# Side-chain choices in a minibinder for an ACT domain-containing protein

The target is an ACT domain-containing protein from Candidatus Acetothermia bacterium.

Target sequence: MAEGYPVGPPWPSRGQGSTVDLYSASVIPLPQARCVKELVIRTENRVGLLGEVAQLLSDKGINILAVHLETDPELAEIHLLTDAQLYAKDALTAAELPVTERQVVAVELPNRPGFLRKIADALARQGVDIHYLYATAAEGTARSLVILSSSNNGKAVLMLRGR

Starting minibinder, 66 residues: SAKEEQLEELLNLGEDLPEAARKGQNKKAAVIVIYSKGEIKAYFSIEDLLAMSKEELEAKVKAAIS

This is the structural model for those sequences.
């Protein structure tokens, strides 16, 4: 039986050559945009919680690709994308951290000033409300990975792809 | 260079995210995370980004990616 979980990013990587919209004030189409499932941990808030989760995953050889932490004095909510989501979910479950999955939109953005704001404006004009958004950059890449949750993730993906 | 492009990208995000939050579009949860070799090098919440000057953000990002 083959061992281990897949390693590498959960979405295709592209080099130079993003699609360009030459005819409108709209954003450049992003054909790599897609729905994915993020992992969500809801647990008691404590100092160092994010570091504990990061260490757990690192010990298993799992790389965090995107992370967002929301807290209040009593509760913490951690949102995660990794290079091995099924393995990460199993590891977190084995560590007795309550984990669920949520559909979100994932997309890599080109390095352009104001581009994210233009995307947010375009979604708003189409009645798609962004509930939350986070962005991350990993060593060795020149592009941001952006994760967003919206009132209509399917529509958001189609709009980001230019469809 | 790759580090210069990464710095520029992070600074562009650090400008865009607070602007969108001021419009009420993503005030609830907007962050920049810098991650390397299994380690979170920097984490900037929307509250952090709204409170920082551009110069402060640049210094912190430079330190995180150096």
């Amino acid at each position: 039986m083959a061992e281990g979980y897949p390693v590498g990013p959960p979405w295709p990587s592209r080099g130079q050559g993003s699609t360009v919209d030459l005819y409108s004030a709209s954003v450049i189409p992003l054909p790599q945009a897609r729905c994915v499932k993020e992992l969500v941990i809801r647990t008691e808030n404590r100092v160092g919680l994010l570091g504990e989760v990061a260490q757990l995953l690192s010990d298993k050889g799992i790389n965090i690709l995107a992370v967002h932490l929301e807290t209040d004095p009593e509760l913490a909510e951690i949102h995660l994308l990794t290079d091995a989501q099924l393995y990460a979910k199993d590891a977190l479950t084995a560590a007795e951290l309550p984990v669920t999955e949520r559909q979100v939109v994932a997309v890599e953005l080109p390095n352009r000033p104001g581009f994210l704001r233009k995307i947010a404006d375009a979604l708003a004009r189409q009645g798609v409300d962004i509930h939350y958004l986070y962005a991350t950059a990993a060593e060795g890449t020149a592009r941001s990975l952006v994760i967003l949750s919206s009132s209509n993730n399917g529509k958001a993906v189609l709009m980001l792809r230019g469809r | 260079s790759a580090k210069e492009e990464q710095l520029e990208e992070l600074l562009n995000l650090g400008e865009d995210l607070p602007e969108a939050a001021r419009k009420g579009q993503n005030k609830k949860a907007a962050v920049i995370v810098i991650y390397s070799k299994g380690e979170i090098k920097a984490y900037f919440s929307i509250e952090d980004l709204l409170a920082m000057s551009k110069e402060e953000l640049e210094a912190k990002v430079k330190a995180a990616i150096s």

The site centres on a target strand running from H131 to A138, followed by a loop from E139 to R143. A second target strand, L65 to E70, supplies nonpolar side chains such as V67 and L69. The site also takes in the loop from N111 to G114 and the helix after it, where nonpolar L116 and A120 lie beside charged R117 and D121.

All structures and binding effects here are computed rather than measured, and they may be mistaken. Each round mutates the current lead, initially the starting design, and is judged against it.

## Round 1: V33->R

With V33->R, in the binder's first strand, predicted binding is weaker. Neither design can be placed reliably on the target, so contacts cannot explain the result. In general, valine favors strand geometry, whereas arginine brings a long side chain whose charge is costly to bury. V33 stays.

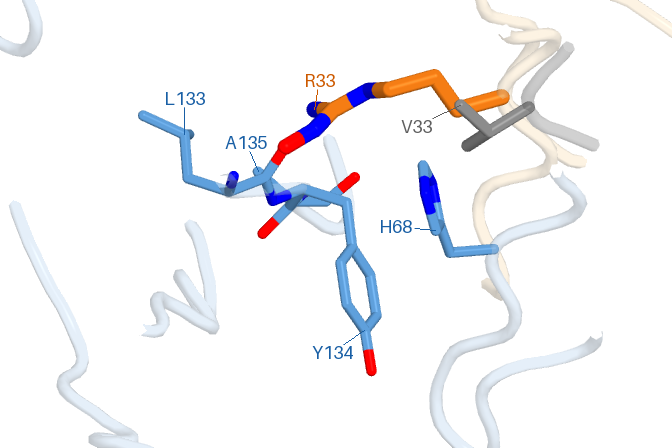
V33->R near target H68, L133, Y134 and A135, with the old binder laid onto the new pose, the old side chain in gray, the new one in orange and target residues in blue. These views use one predicted model apiece and draw its polar contacts as dashes; the text goes by what most predictions agree on, which may be fewer bonds.

## Round 2: D16->M/V31->Y

The pair D16->M/V31->Y is disfavored by the calculation. It removes a negative charge from the binder's first helix and puts a large aromatic ring on its first strand. The binding pose remains uncertain, and the effects of the two mutations cannot be separated. Neither is kept.

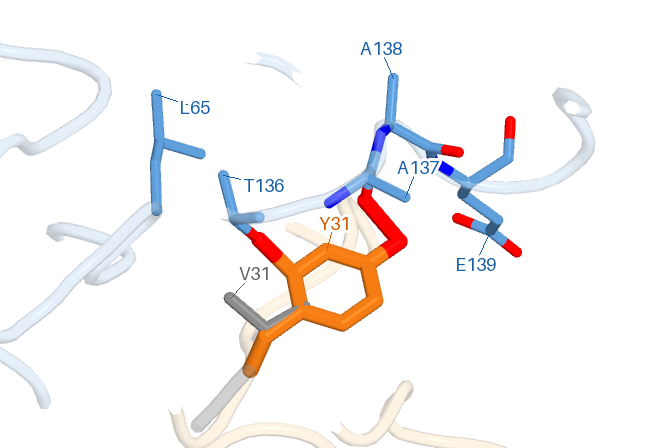
V31->Y near target L65 and T136 to E139, with the old binder laid onto the new pose.

## Round 3: L17->E/V31->E

L17->E/V31->E weakens predicted binding. Nonpolar residues in the binder's first helix and first strand both become acidic, which could disturb packing within the binder or against the target. Without a dependable pose for either design, that is only a conjecture. The starting design remains the current lead.

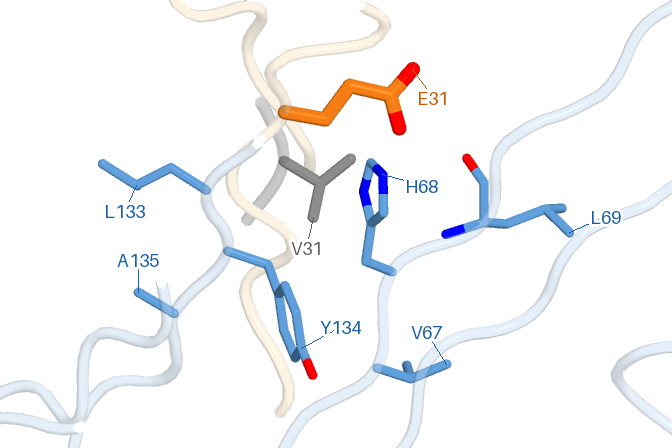
V31->E with target V67 to L69 and L133 to A135.

## Round 4: D16->V

Under D16->V alone, predicted binding is weaker, and the binder keeps D16. Again there are no trustworthy contacts to compare. Valine lacks aspartate's charge and hydrogen-bonding ability, and its branching close to the backbone suits a helix poorly, so more than one cause is possible.

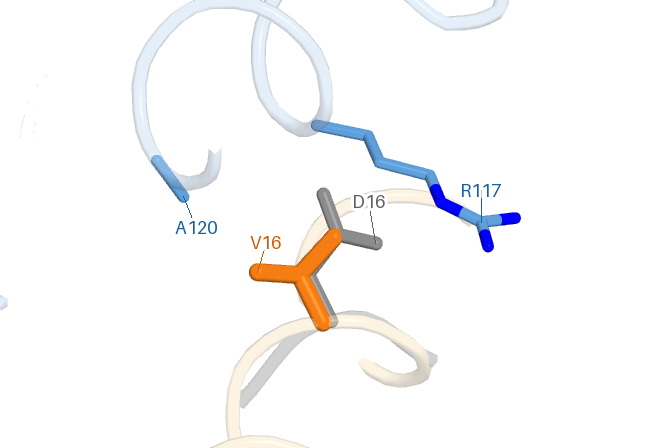
D16->V near target R117 and A120, with the old binder laid onto the new pose.

## Round 5: E9->M

E9->M, in the binder's first helix, makes predicted binding stronger, and this variant becomes the current lead. With glutamate the binder has no settled placement. With methionine it does, and M9 lies against target N111, A137, A142, R143 and S144.

A flexible, uncharged side chain can adapt to this mixed polar and nonpolar niche. Glutamate would have to shed water from its charged end to enter, so the benefit may come from removing the charge.

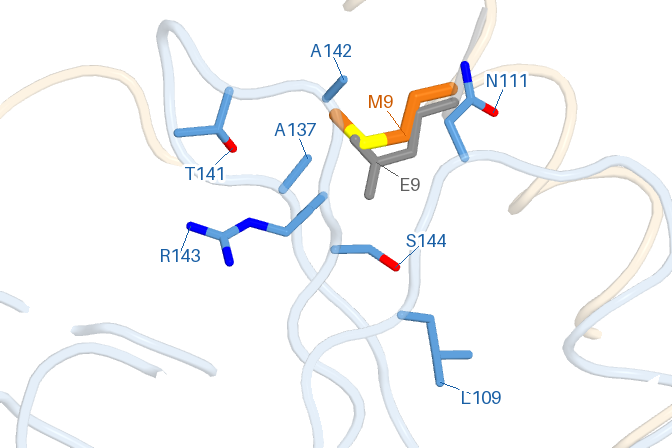
E9->M among target L109, N111, A137 and T141 to S144.

## Round 6: L10->A/V31->L

With L10->A/V31->L, the modelled interface improves greatly, and both mutations are carried forward. In the binder's first helix, L10 rests on target A137, which the smaller A10 only grazes. In its first strand, V31 and L31 alike make marginal contact with target A135.

Other contacts shift too. Binder Q6 gains a hydrogen bond to the backbone of target A137 and packs against A138 and E139. Binder L17, A20 and K23 lose their packing on target L133, L116 and A120, respectively. A smaller residue at position 10 may let the start of the helix settle closer, but neither mutation can be credited alone.

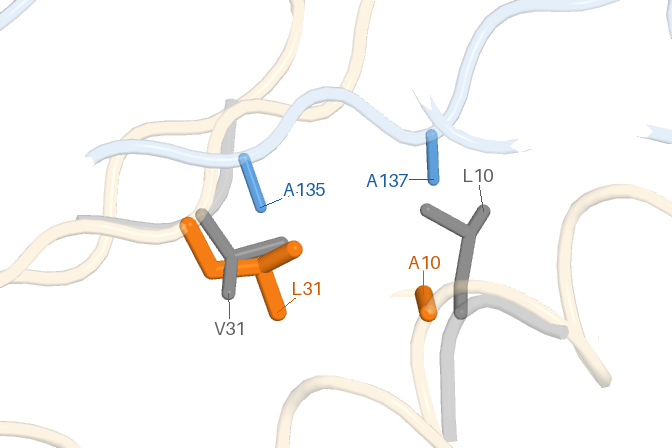
L10->A/V31->L with target A135 and A137.

## Round 7: L13->A/K37->R

L13->A/K37->R gives much weaker predicted binding, so the current lead stands. Binder L13 reaches from the first helix to target A135 and S144, whereas alanine only brushes target L116 and A135. At binder loop position 37, lysine and arginine both scarcely reach target N63. Binder I32 also trades packing on target Y134 for target A66.

The lost leucine is the likelier cause, since alanine would leave nonpolar surface poorly covered, although this pair does not isolate it.

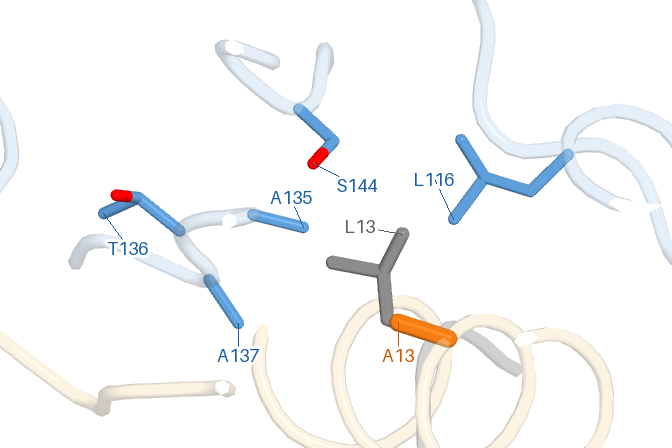
L13->A with target L116, A135 to A137 and S144.

## Round 8: I32->A/Y35->G

I32->A/Y35->G is favored by the calculation and joins the current lead. Binder I32 packs against target V67 and Y134. Alanine gives up that packing but keeps the backbone hydrogen bonds to target A135 and A137 that pair the binder's strand with the target's. In the binder loop, both Y35 and G35 hardly meet target E139.

Elsewhere, binder L13, L17 and K23 gain packing on target A137, L133 and A120, respectively. Binder M9 loses target T141, and binder Q25 loses target A120 and D121. Less bulk may let the binder seat more comfortably, but these mixed changes give no clear explanation.

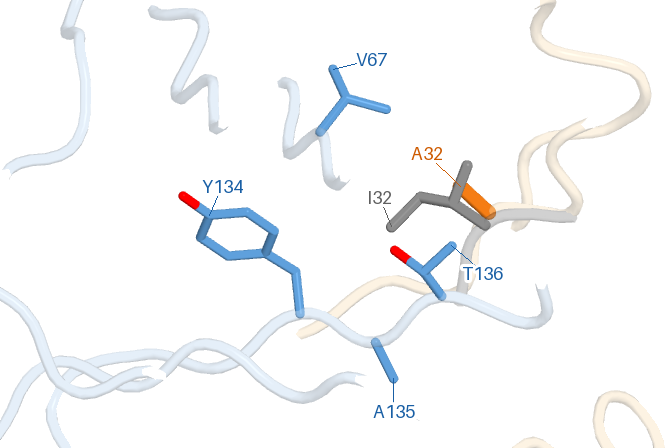
I32->A with target V67, Y134, A135 and T136.

## Round 9: L17->F/A29->R

After L17->F/A29->R, the modelled interface deteriorates sharply, and both mutations are dropped. In the current lead, binder L17 on the first helix contacts target L116 and L133, and binder A29 on the first strand also meets L133. The variant has no reliable pose at all.

Both positions thus face one nonpolar patch. A rigid phenyl ring could crowd it, and arginine could force both bulk and charge into it. Either or both may be responsible.

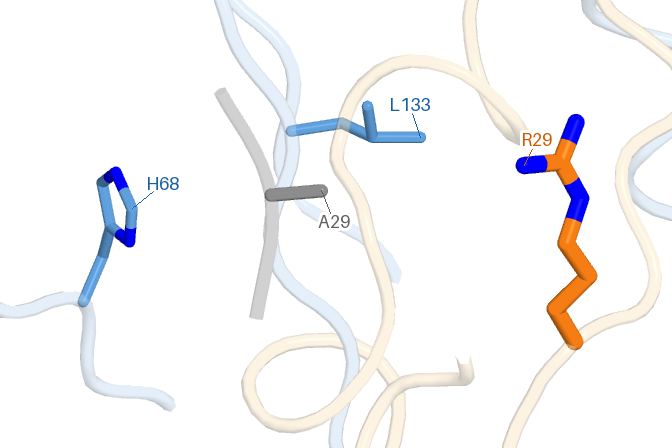
A29->R near target H68 and L133, with the variant laid onto the earlier design's pose.

## Round 10: A20->M/N26->V

A20->M/N26->V strengthens predicted binding, and the variant takes over as the current lead. Binder A20, on the first helix, reaches only target L116, while methionine extends across L116, R117 and A120. In the binder loop, N26 has no lasting target contact, and valine lightly touches target I130 and L133.

Binder Q25 regains its packing on target A120 and its hydrogen bond to D121. Meanwhile binder L17 and A29 lose target L133, and binder K23 loses target A120. Broader coverage of the target helix is a plausible source of the gain, though V26 may share in it.

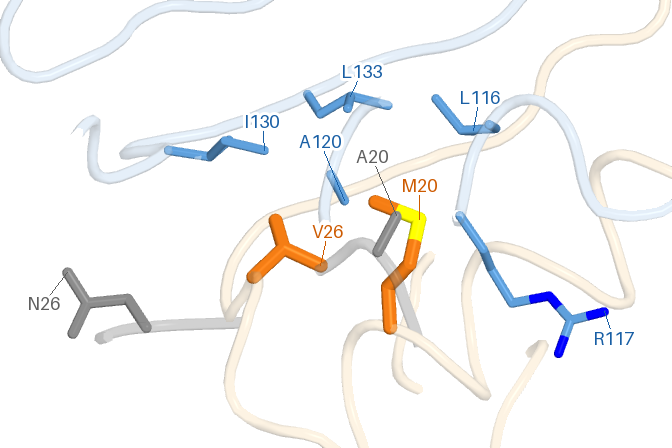
A20->M/N26->V with target L116, R117, A120, I130 and L133.

## Round 11: E19->D/A30->T

E19->D/A30->T leaves predicted binding about the same and is not adopted. Binder E19 lies against target R117, and the shorter aspartate keeps that contact while forming a salt bridge. On the binder strand, T30 preserves alanine's backbone hydrogen bonds to target L133 and A135, adding a hydrogen bond to H68 and packing on Y134.

Binder N12 gains target R112, but binder L13 loses target A137 and binder Y43 loses target H68. The new polar interactions may do little more than repay these losses and the cost of displacing water.

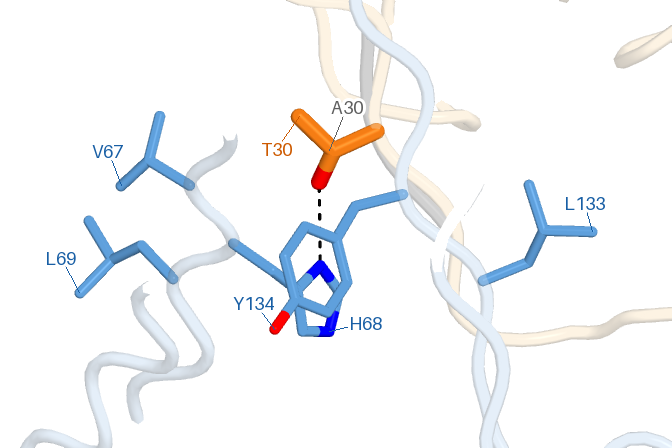
A30->T with target V67 to L69, L133 and Y134.

## Round 12: Q6->M/E19->K

Q6->M/E19->K, both in the binder's first helix, is neither favored nor disfavored by the calculation. M6 still meets target A138 and E139 but loses glutamine's packing and hydrogen bond at A137. K19 stays against target R117, now placing like charges close together. Binder L31 also loses its packing on target A135.

These changes look unfavorable, so the contacts do not explain the tie. Together with the aspartate variant, it suggests that charge at binder position 19 matters little. The current lead is unchanged.

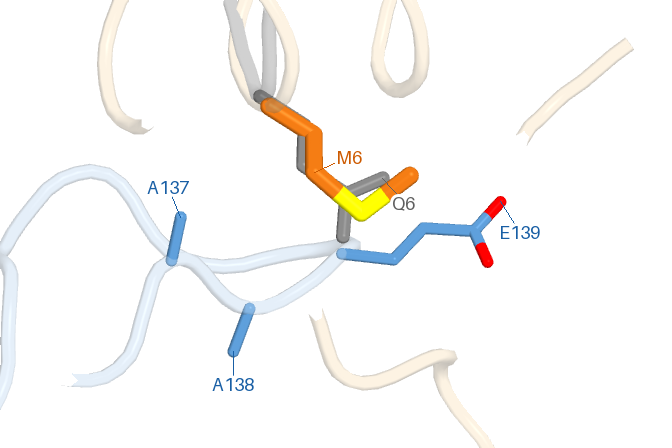
Q6->M with target A137, A138 and E139.

## Round 13: I34->L/Y43->W

With I34->L/Y43->W, the modelled interface holds about level. On the binder's first strand, L34 retains isoleucine's packing on target I64, L65 and T136 and its backbone hydrogen bonds to A137 and E139, and it also reaches A138.

On the binder's second strand, Y43 covers target V67, H68 and L69 and hydrogen-bonds to the L69 backbone. Tryptophan covers H68 and L69 and bonds to the V67 backbone instead. Binder L13 loses target A137. Similar side chains appear to do similar jobs here, and neither mutation is kept.

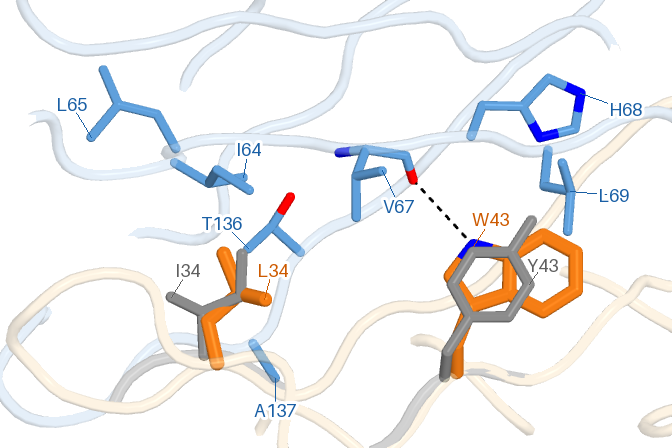
I34->L/Y43->W with target I64, L65, V67 to L69, T136 and A137.

## Round 14: M20->I/Y43->F

M20->I/Y43->F makes no clear difference to predicted binding, and the current lead stays. Binder I20 covers the same target residues as methionine: L116, R117 and A120. Binder F43 keeps the ring contacts with target V67, H68 and L69 but has no hydroxyl to bond with the backbone.

Binder Q25 gains target A124 and binder V26 gains target I130 and Y132, while binder L13 loses target A137. The tyrosine hydroxyl seems dispensable, although the added loop packing could mask its loss.

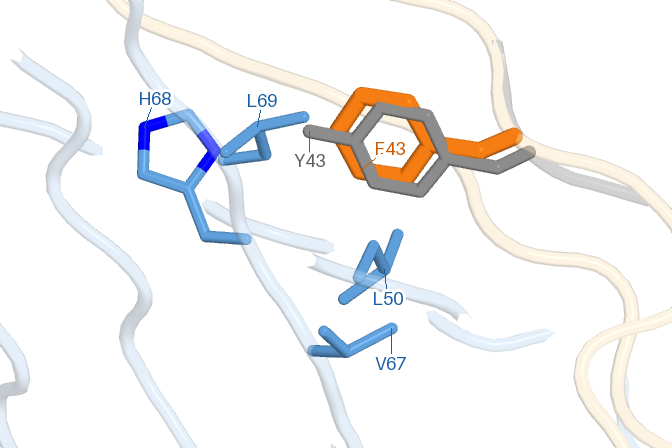
Y43->F with target L50, V67, H68 and L69.

## Round 15: M9->Q/A32->S

For M9->Q/A32->S, predicted binding is essentially unchanged, and the pair is set aside. Binder M9 nestles against target N111, A137 and T141 to S144. Glutamine keeps the packing on N111 and A137 and exchanges the rest for hydrogen bonds to S144 and the backbones of A138 and T141.

Binder S32 makes the same backbone bonds to target A135 and A137 as alanine, and binder L13 loses target A137. Polar contacts apparently make up for the reduced packing.

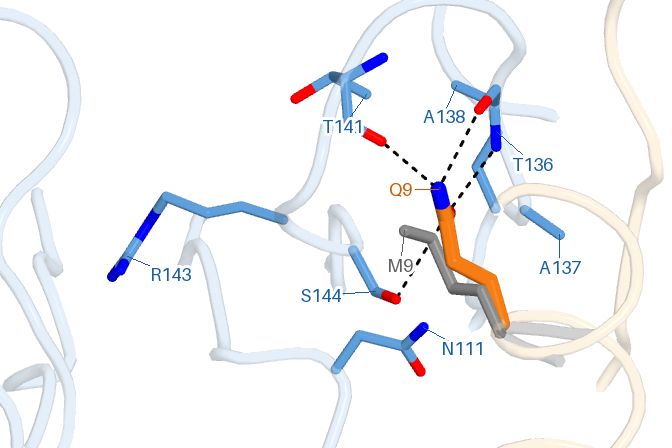
M9->Q with target N111, T136 to A138, T141, R143 and S144.

## Round 16: A30->L/Y43->F

A30->L/Y43->F comes out about even with the current lead in the calculation and is not carried forward. Binder L30 keeps the backbone pairing with target L133 and A135 and extends to H68 and L69. Binder F43 now rests on target L50 and L69, giving up tyrosine's hydrogen bond and its contacts with V67 and H68.

Binder A29 gains target L133, while binder L13 loses target A137. Leucine seems to take over surface that the ring covered before, which would redistribute packing with little net gain.

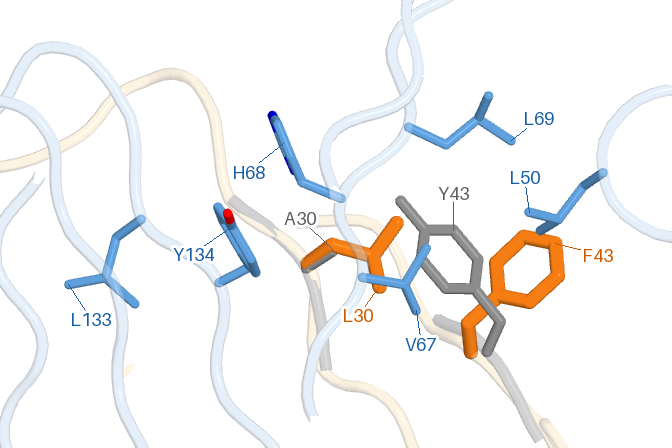
A30->L/Y43->F with target L50, V67 to L69, L133 and Y134.

## Round 17: M9->Q

M9->Q by itself leaves the modelled interface about as good as before, so M9 stays. Glutamine again trades part of methionine's packing for hydrogen bonds to target S144 and the A138 and T141 backbones. Binder N12 gains target R112, and binder L13 loses target A137.

Glutamine has nearly the shape of glutamate but is neutral. Its tie with methionine supports the inference that charge is the drawback of E9, although that comparison involves a different background sequence.

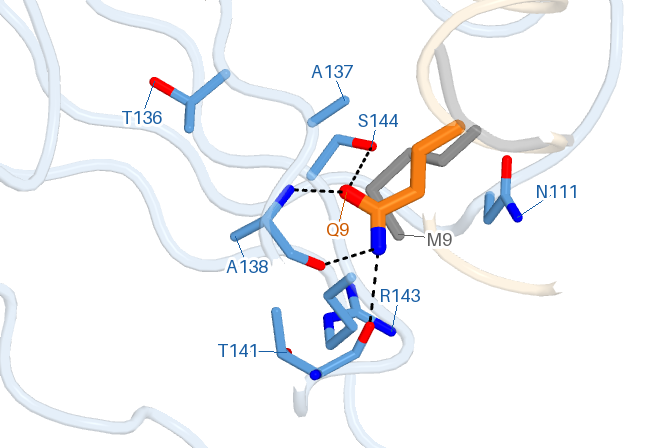
M9->Q among target N111, T136 to A138, T141, R143 and S144.

## Round 18: Y43->W

With Y43->W alone, predicted binding is about the same, and the binder keeps Y43. Tryptophan lies against target H68 and L69, loses tyrosine's packing on V67, and moves the hydrogen bond from the L69 backbone to that of V67. This surface seems to accept either aromatic side chain without rewarding the larger one.

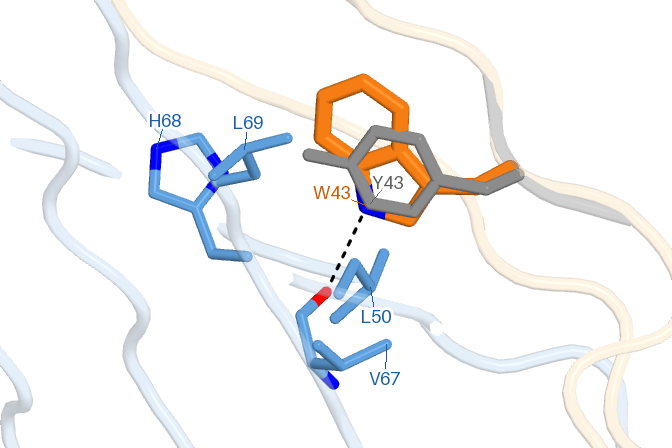
Y43->W with target L50, V67, H68 and L69.

## The final design and what the target wants

The best design overall is the lead from round 10. It carries E9->M/L10->A/A20->M/N26->V/V31->L/I32->A/Y35->G, and its predicted binding is far stronger than that of the start, with a confidently modelled interface.

Final sequence: SAKEEQLEMALNLGEDLPEMARKGQVKKAALAVIGSKGEIKAYFSIEDLLAMSKEELEAKVKAAIS

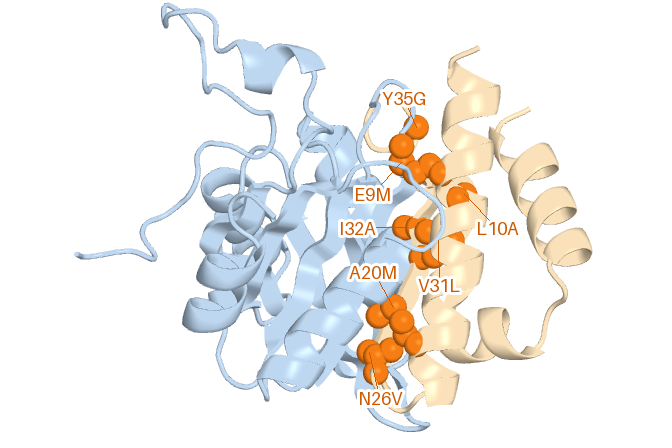
The whole final complex, with the target in pale blue, the binder in pale orange and the side chains that differ from the start as orange spheres.

The predictions favor a binder that pairs a strand with the target and lays a helix beside it. Binder K28, A30, A32 and I34 make backbone hydrogen bonds along target L133, A135, A137 and E139, and K28 adds a salt bridge to target E70. On this binder strand, a small residue suffices at 32, isoleucine or leucine suits 34, and 30 accepts alanine, threonine or leucine. On the second strand, any of the aromatic residues tried at 43 can cover the surface around target L69.

On the binder helix, the calculation favors a long, uncharged side chain at 9 and a sizeable nonpolar one at 20, with leucine retained at 13 and 17. Alanine at 10 is favored together with leucine at 31. Binder D16 is worth keeping: in the final model it hydrogen-bonds to the backbone of target G114 and L116 and forms a salt bridge with R117. Binder K23 and Q25 add polar contacts with target D121.

The predictions argue against glutamate at binder position 9, a nonpolar replacement for D16, and arginine at 33. On the less certain evidence of paired mutations, they also disfavor shrinking L13 and placing charged or aromatic side chains in the nonpolar group formed by binder positions 17, 29 and 31.